# Designing a minibinder against HicA toxin

The target is the HicA toxin of an alphaproteobacterial toxin-antitoxin system.

Target sequence: MEKEAKTDAELEDMILQRLLIGGVFVSVRRDEILGWRPMVVTAPKHTRNAQELADKIAAELRKKFTLKD

Starting binder: SEKEEFLEIIRAAIKALRKNGIIKSENVIEQAEESVEKLEEKEDEYVEDEDGDEYPLNEAAPFKDGNKTWYLFPEPSGSVIKIIVEN

A model of the two together, with the target as the first chain:
Amino acid sequence: MEKEAKTDAELEDMILQRLLIGGVFVSVRRDEILGWRPMVVTAPKHTRNAQELADKIAAELRKKFTLKD
Amino acid sequence: SEKEEFLEIIRAAIKALRKNGIIKSENVIEQAEESVEKLEEKEDEYVEDEDGDEYPLNEAAPFKDGNKTWYLFPEPSGSVIKIIVEN
């Protein structure tokens, strides 16, 4: 099964678009186990929910996309 | 090292903020790197969020952009908390 390679910026935009939380930002980083993973930057009141949601979104995107080298 | 891993996380967070046009200053990464060199000097110093919760400055990489000071706190979960204070 072939996956499409995406840049970190592209994956970050896809995740940010789906989060729908104001004041939240995303950095996509290489992960040894998952291949890639989002890191959420957010105000304290959103942190616990935002990272958990970003990880769920990333799990779906990882079915179709790898992080470009 | 722990310091270099901390800096990698901070740089990634700043990159995300810059990409989205939130941070405008060009020397923000240099400021954050200098702040990390002084972390142990900030024992017993804190910043408060909007709800009054306190975050220790010796775990932060502060930097200034315009009339605002940003404090970034990496968390064990892998996320980064941001607190912004205006002057």

Every structure and binding outcome here is a computed prediction, with no experimental measurement behind it.

## Helix 1 and the surrounding contacts

How is I to V at binder position 22 expected to bind compared with the starting design? Likely better. This loop residue rests against target F25 in either form, and binder I9 gains contact with target M39. Valine may supply enough nonpolar surface for the aromatic ring while fitting more easily. This mutant becomes the current lead.

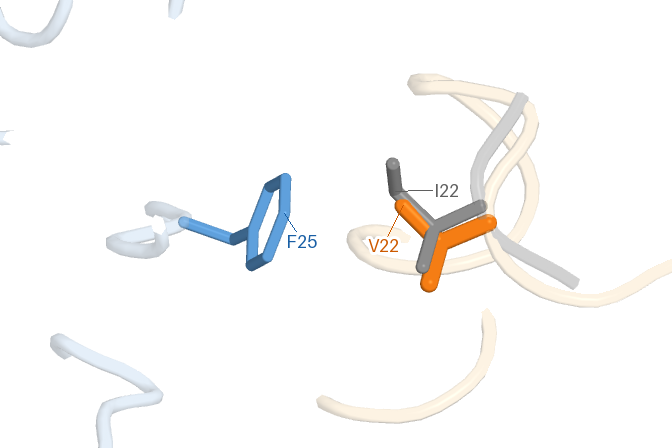
I to V at binder position 22 beside target F25, with the old side chain gray, the new one orange and target residues blue. The close-ups each come from a single predicted structure, whose polar contacts are dashed; the text counts only contacts that most of the models share.

Is predicted binding impaired by A to W at position 16 with K to I at position 82? Yes, severely, and the current lead stays. Binder A16, in helix 1, sits against target S27. Binder K82, in strand 5, lies on target F25, V41 and T42 and pairs with the T42 backbone. The mutant cannot be placed reliably on the target. Tryptophan may be too bulky for an alanine's space, but either change could be responsible.

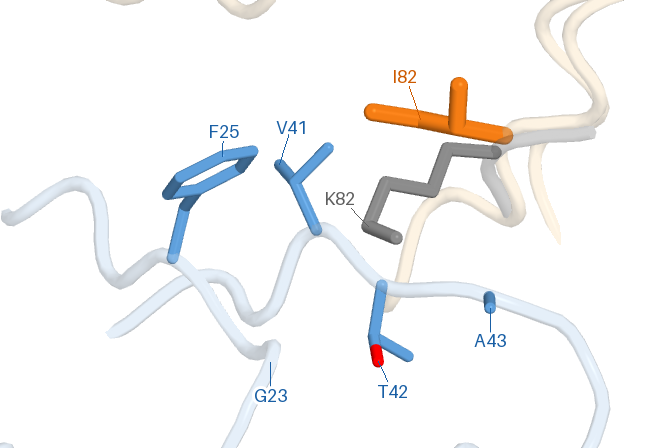
K to I at binder position 82, with target F25, V41, T42 and A43.

What verdict do the predictions give Y to L at position 55 with K to P at position 82? Unfavourable: modelled binding goes down, and neither change is kept. In binder strand 2, Y55 packs against target P44, whereas leucine finds no lasting partner. Binder P82 still touches target V41 and T42 but loses F25 and the backbone bond to T42. Proline has no amide hydrogen to donate, which plausibly makes it a poor fit for strand pairing.

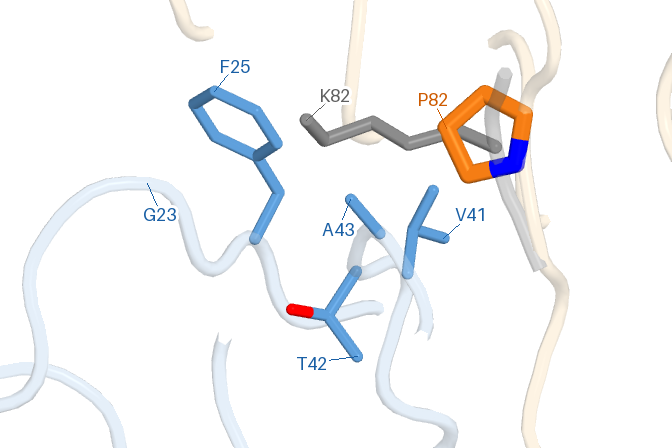
K to P at binder position 82, with target F25, V41, T42 and A43.

Is I to N at position 9 with L to F at position 72 a predicted gain, a loss or neutral? A large loss, so the current lead stands. In helix 1, binder position 9 trades packing on target M39 for a hydrogen bond to target R29. Position 72, in strand 4, only grazes target V41 either way. An exposed hydrogen bond may poorly replace nonpolar contact, though phenylalanine could also disturb the binder's fold.

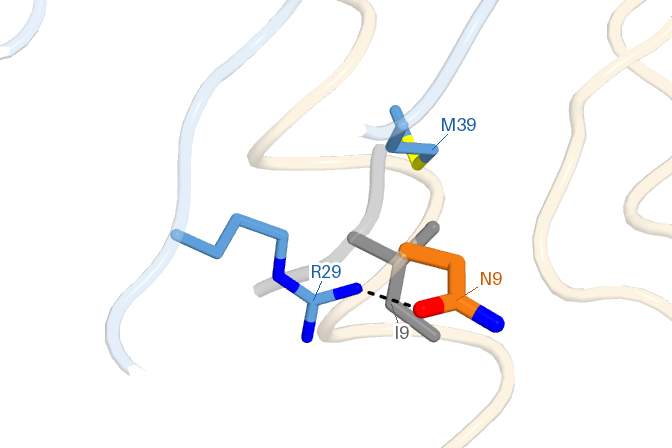
I to N at binder position 9, with target R29 and M39.

How would I to D at position 9 with G to L at position 78 alter the modelled interaction? It would weaken it, and both changes are dropped. Binder D9 keeps contact with target M39 and adds a salt bridge to R29. The binder's loop residue G78 skims target R37, M39 and Q51, while leucine skims only Q51. Elsewhere contacts rearrange, with binder A16 leaving target S27. The new charge pair may not repay a charge beside methionine or a less flexible loop.

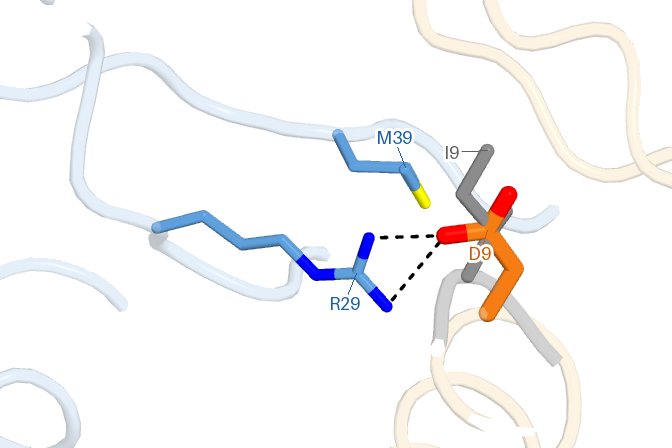
I to D at binder position 9, with target R29 and M39.

## Strand 5 and its neighbours

Can K to N at position 82 be made without losing predicted binding? Yes, it should hold about steady, though the current lead is not replaced. Asparagine keeps the backbone pairing with target T42 and adds hydrogen bonds to the backbone of T42 and A43, but gives up lysine's packing on target F25 and V41. The polar gains and nonpolar losses seem to cancel.

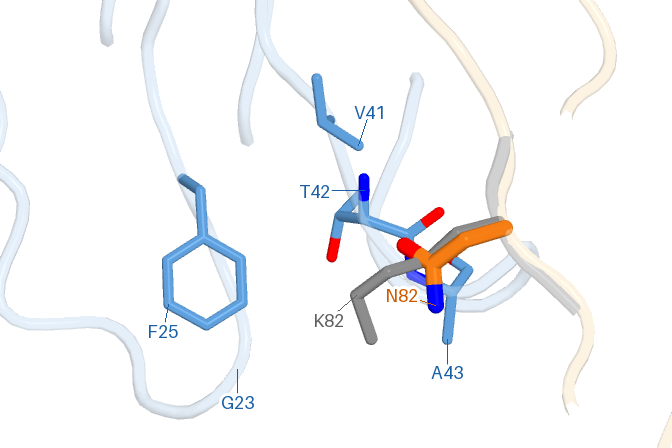
K to N at binder position 82, with target F25, V41, T42 and A43.

What is expected of N to L at position 20 with S to Y at position 79, relative to the current lead? Binding is likely much impaired, and the mutant is set aside. On helix 1, leucine keeps asparagine's contact with target F25 and also reaches target L16. In the loop before strand 5, tyrosine touches target Q51 just as serine does. These contacts do not explain the drop.

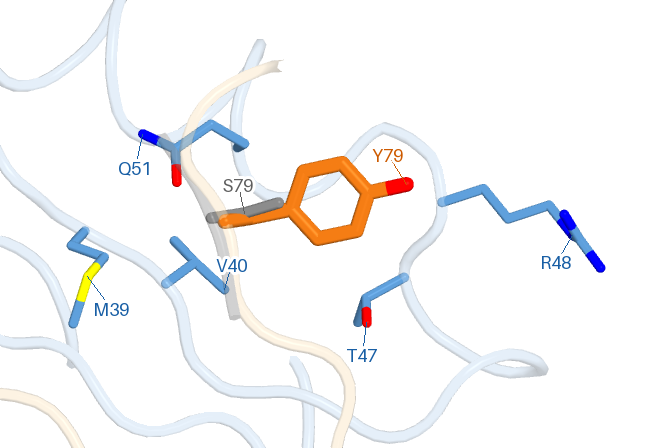
S to Y at binder position 79, with target M39, V40, T47 and Q51.

Is modelled binding impaired by V to A at position 80 with I to V at position 81? Not at all: it is enhanced, and this mutant becomes the current lead. Until now, binder V80 packs on target M39 and V41 and pairs with the backbone of V40 and T42. Binder V81 takes over that whole role, leaving A80 only lightly in touch. Binder K82 leaves target F25 and inherits the contacts of I81 with target P44 and T47. Strand 5 appears to slide by one residue, so its positions now have different jobs.

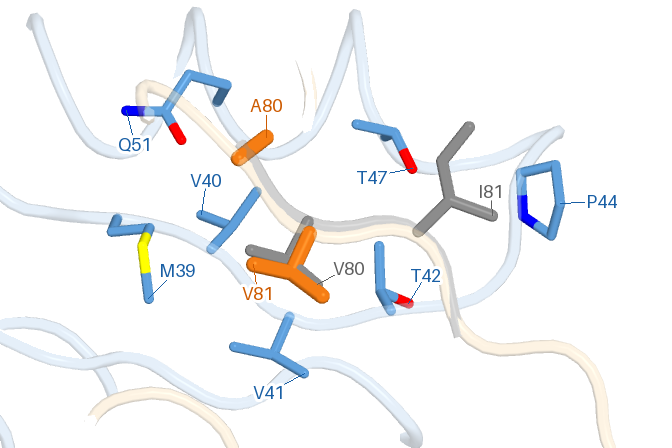
V to A at binder position 80 and I to V at 81, with target M39, V40, V41, T42, P44 and T47.

What is the verdict on V to A at position 81? Unfavourable, with predicted binding going down, so valine stays. Alanine preserves the backbone bonds to target V40 and T42 but no longer packs on M39 and V41. This suggests that strand pairing needs support from a side chain that covers the nonpolar patch.

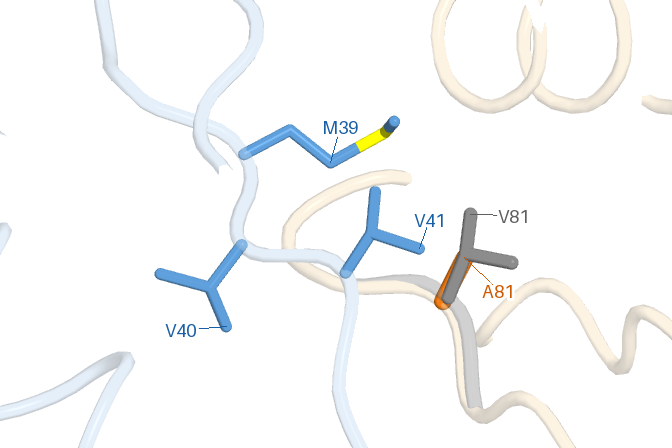
V to A at binder position 81, with target M39, V40 and V41.

Does A to G at position 13 with A to R at position 80 count as a gain, a loss or neutral? A predicted loss, and neither is adopted. In helix 1, binder A13 packs on target V41, which glycine hardly reaches. Binder R80 adds a hydrogen bond to the backbone of target A43, while binder K82 loses target T47. The missing methyl group, a less stable helix or the bulky arginine could each contribute.

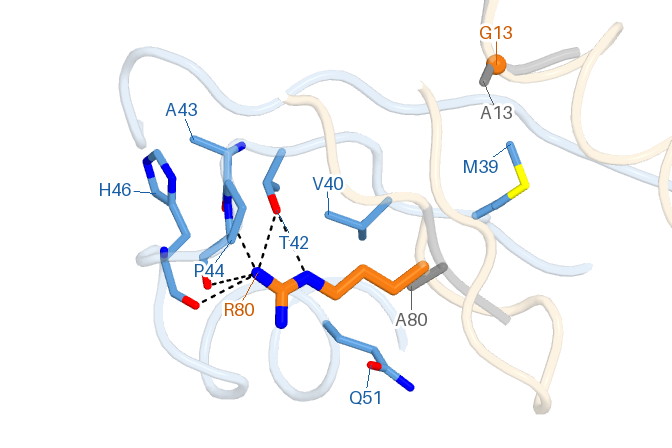
A to G at binder position 13 and A to R at 80, with target M39, V40, T42 and A43.

How would V to I at position 81 affect the computed interaction? It would weaken it greatly, so the current lead keeps valine. Isoleucine makes the same contacts, packing on target M39 and V41 and pairing with V40 and T42, so these do not account for the result. Since alanine also fares worse, the site may be closely matched to valine's size.

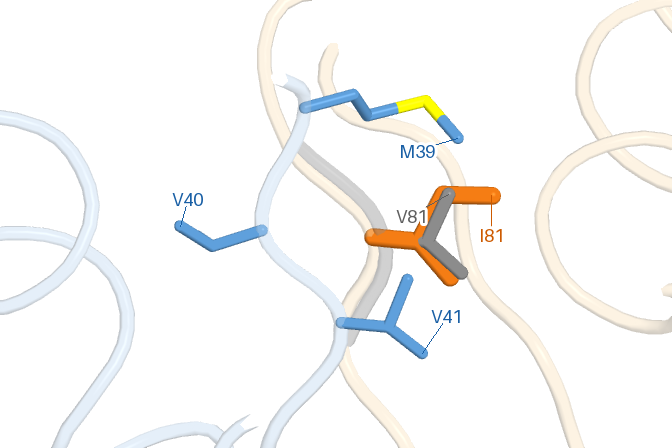
V to I at binder position 81, with target M39, V40 and V41.

## Helix and strand against the target's sheet

Can A to G at position 16 be made without losing expected binding? No, it likely drops, and alanine is retained. Binder A16 only brushes target V26 and S27 in the current lead, and glycine brushes F25 and V26. Binder A12 gains a backbone hydrogen bond to target S27. With so little contact at stake, glycine's tendency to destabilise a helix is a plausible cause.

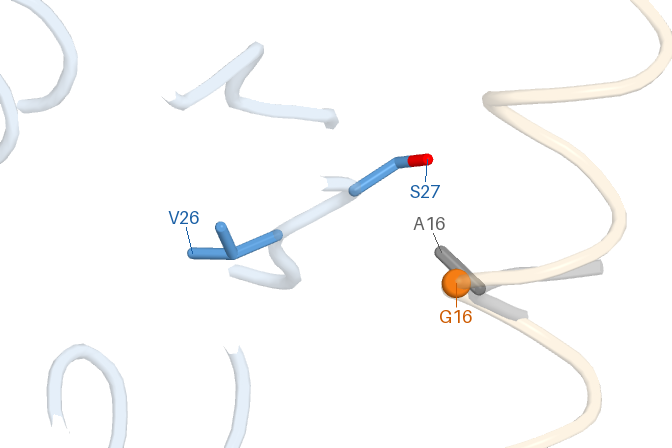
A to G at binder position 16, with target V26 and S27.

How is Y to F at position 55 with S to Y at position 79 expected to compare with the current lead? Likely far worse, and it is not carried forward. Without its hydroxyl, binder residue 55 no longer stays on target P44. Binder Y79 settles against target R37, replacing serine's light contacts from R37 to V40 and with Q51. The salt bridge from binder E50 to target K45 also disappears. Both mutants carrying Y79 fare badly, which casts suspicion on it, though it is never tested alone.

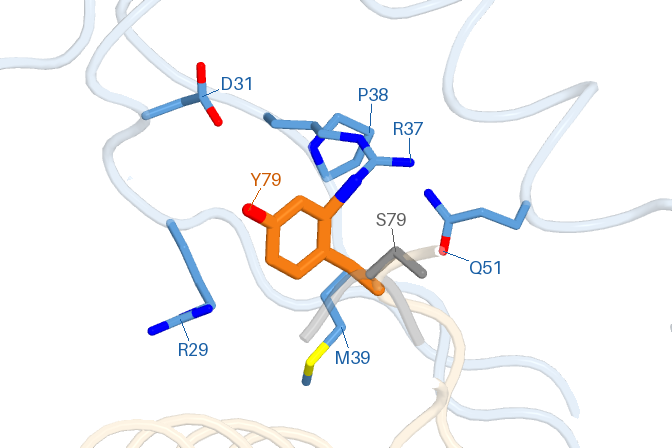
S to Y at binder position 79, with target R37, P38, M39 and Q51.

Is predicted binding impaired by I to L at position 83? No, it is enhanced, and this mutant is now the current lead. Since the shift in strand 5, this binder position packs on target V41 and T42 and pairs with the T42 backbone. Leucine keeps all of that. Its branch lies farther from the backbone and may fit better, but the contacts alone show no reason for the gain.

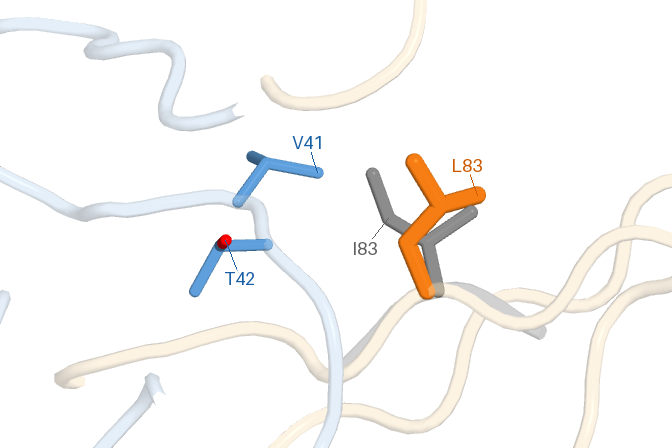
I to L at binder position 83, with target V41 and T42.

What verdict goes to I to Q at position 9 with L to G at position 17? Strongly unfavourable: computed binding falls sharply, and both are discarded. Binder Q9 still rests on target M39. Binder L17 covers target F25 and V41, whereas glycine scarcely reaches F25. Binder V81 also loses target M39 and its pairing with V40. Removing leucine probably leaves a cavity and loosens helix 1, although glutamine may share the blame.

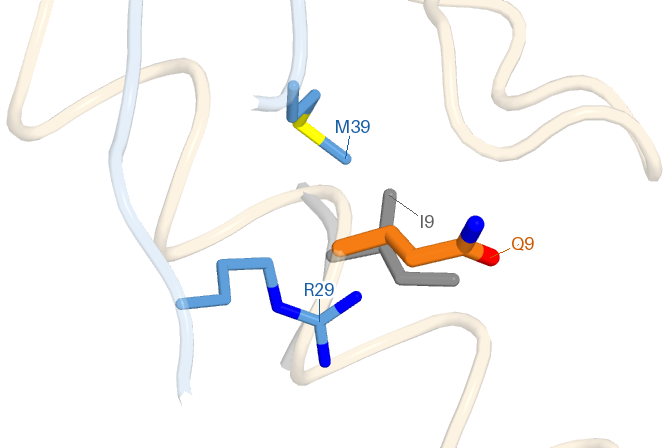
I to Q at binder position 9, with target R29 and M39.

Is A to H at position 12 with V to K at position 81 a gain, a loss or neutral in the model? A large loss, leaving the current lead in place. In helix 1, histidine keeps alanine's contact with target R29, reaches M39 and hydrogen bonds to S27. Binder K81, however, abandons target M39 and V41 and the backbone pairing with V40 and T42, moving to P44 and T47. A charged side chain probably suits that nonpolar patch poorly, though histidine's part is unresolved.

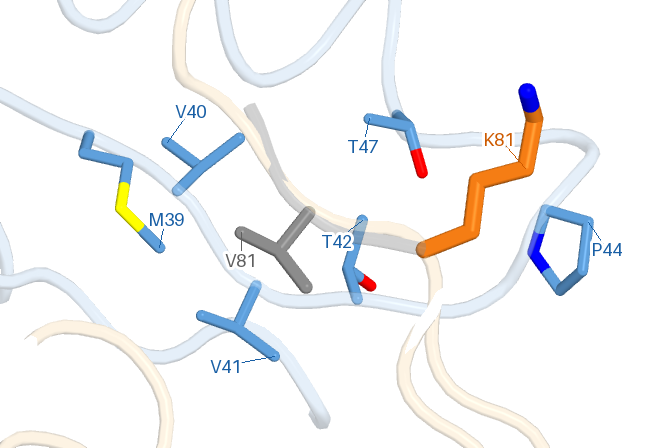
V to K at binder position 81, with target M39, V40, V41, T42, P44 and T47.

## The polar flank of helix 1

How would K to R at position 19 with W to F at position 70 alter the predicted interaction? It would strengthen it, and both changes enter the current lead. Binder K19 forms salt bridges with target E12 and D13 and a hydrogen bond to the backbone of target A9. Arginine bridges target D8 and E12 instead, and still packs on A9. Its broad charged group may suit this acidic helix. Binder position 70, in strand 4, has no lasting target contact either way, but could help through the fold, so the credit cannot be assigned.

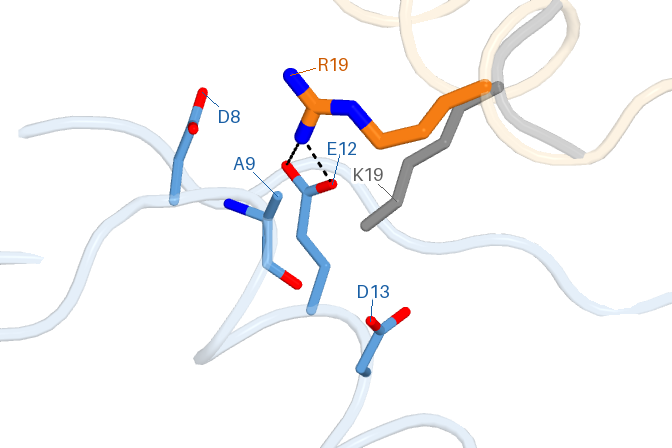
K to R at binder position 19, with target D8, A9, E12 and D13.

Can A to E at position 12 with D to M at position 49 be made without losing predicted binding? No, it likely drops, and neither is kept. Binder A12 packs on target R29 and bonds through its backbone to target S27. Glutamate hydrogen bonds to S27 but loses that packing and forms no salt bridge with R29. In strand 1, binder D49 grazes target P44, while methionine has no consistent contact. A small residue may let helix 1 sit closer, but the changes are not separated.

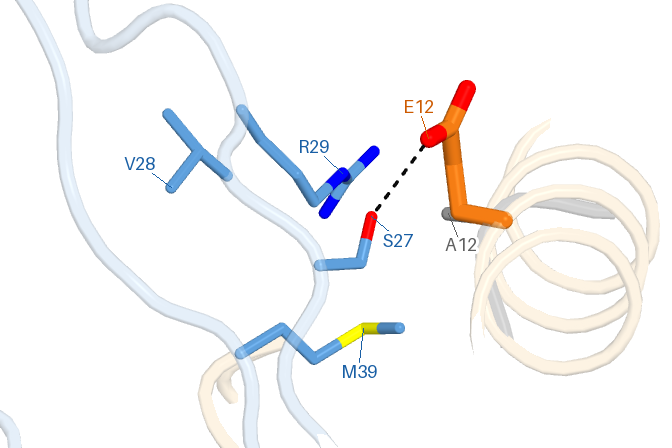
A to E at binder position 12, with target S27, R29 and M39.

## The whole interface

The best design overall carries I to V at position 22, V to A at 80, I to V at 81, I to L at 83, K to R at 19 and W to F at 70. It is predicted to bind far better than the starting design, with a confidently modelled interface.

Final binder: SEKEEFLEIIRAAIKALRRNGVIKSENVIEQAEESVEKLEEKEDEYVEDEDGDEYPLNEAAPFKDGNKTFYLFPEPSGSAVKLIVEN

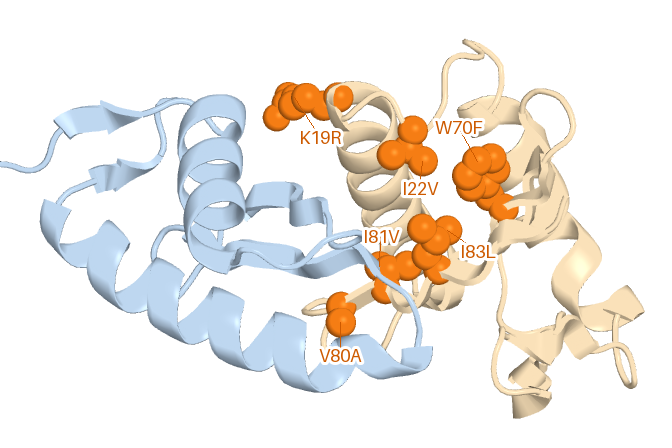
The final complex, with the target pale blue, the binder pale orange and side chains that differ from the start as orange spheres.

The predictions favor a binder strand that pairs with the backbone of target V40 and T42, supported by closely fitted nonpolar side chains. Valine at binder position 81 covers target M39 and V41 better than alanine or isoleucine appears to, and leucine is preferred to isoleucine at 83. Binder K82, I84 and Y55 rest against target P44.

In and just after helix 1, the predictions favor nonpolar residues over the target's sheet: binder I9 on target M39, L17 on target F25 and V41, and V22 on target F25. Alanine is the best-supported choice at binder positions 12, 13 and 16. Complementary charges line the edge, with binder E8 meeting target R29, and binder K15 and R19 facing the target's acidic helix.

The predictions argue against glycine at binder position 16 and a smaller or larger residue at 81. With less certainty, because these changes come in pairs, they also disfavor glycine at 13 or 17, polar residues at 9, bulk at 12, 16 or 79, lysine at 81, proline at 82 and replacing Y55. Added hydrogen bonds and salt bridges often fail to help when packing or backbone pairing is lost alongside them.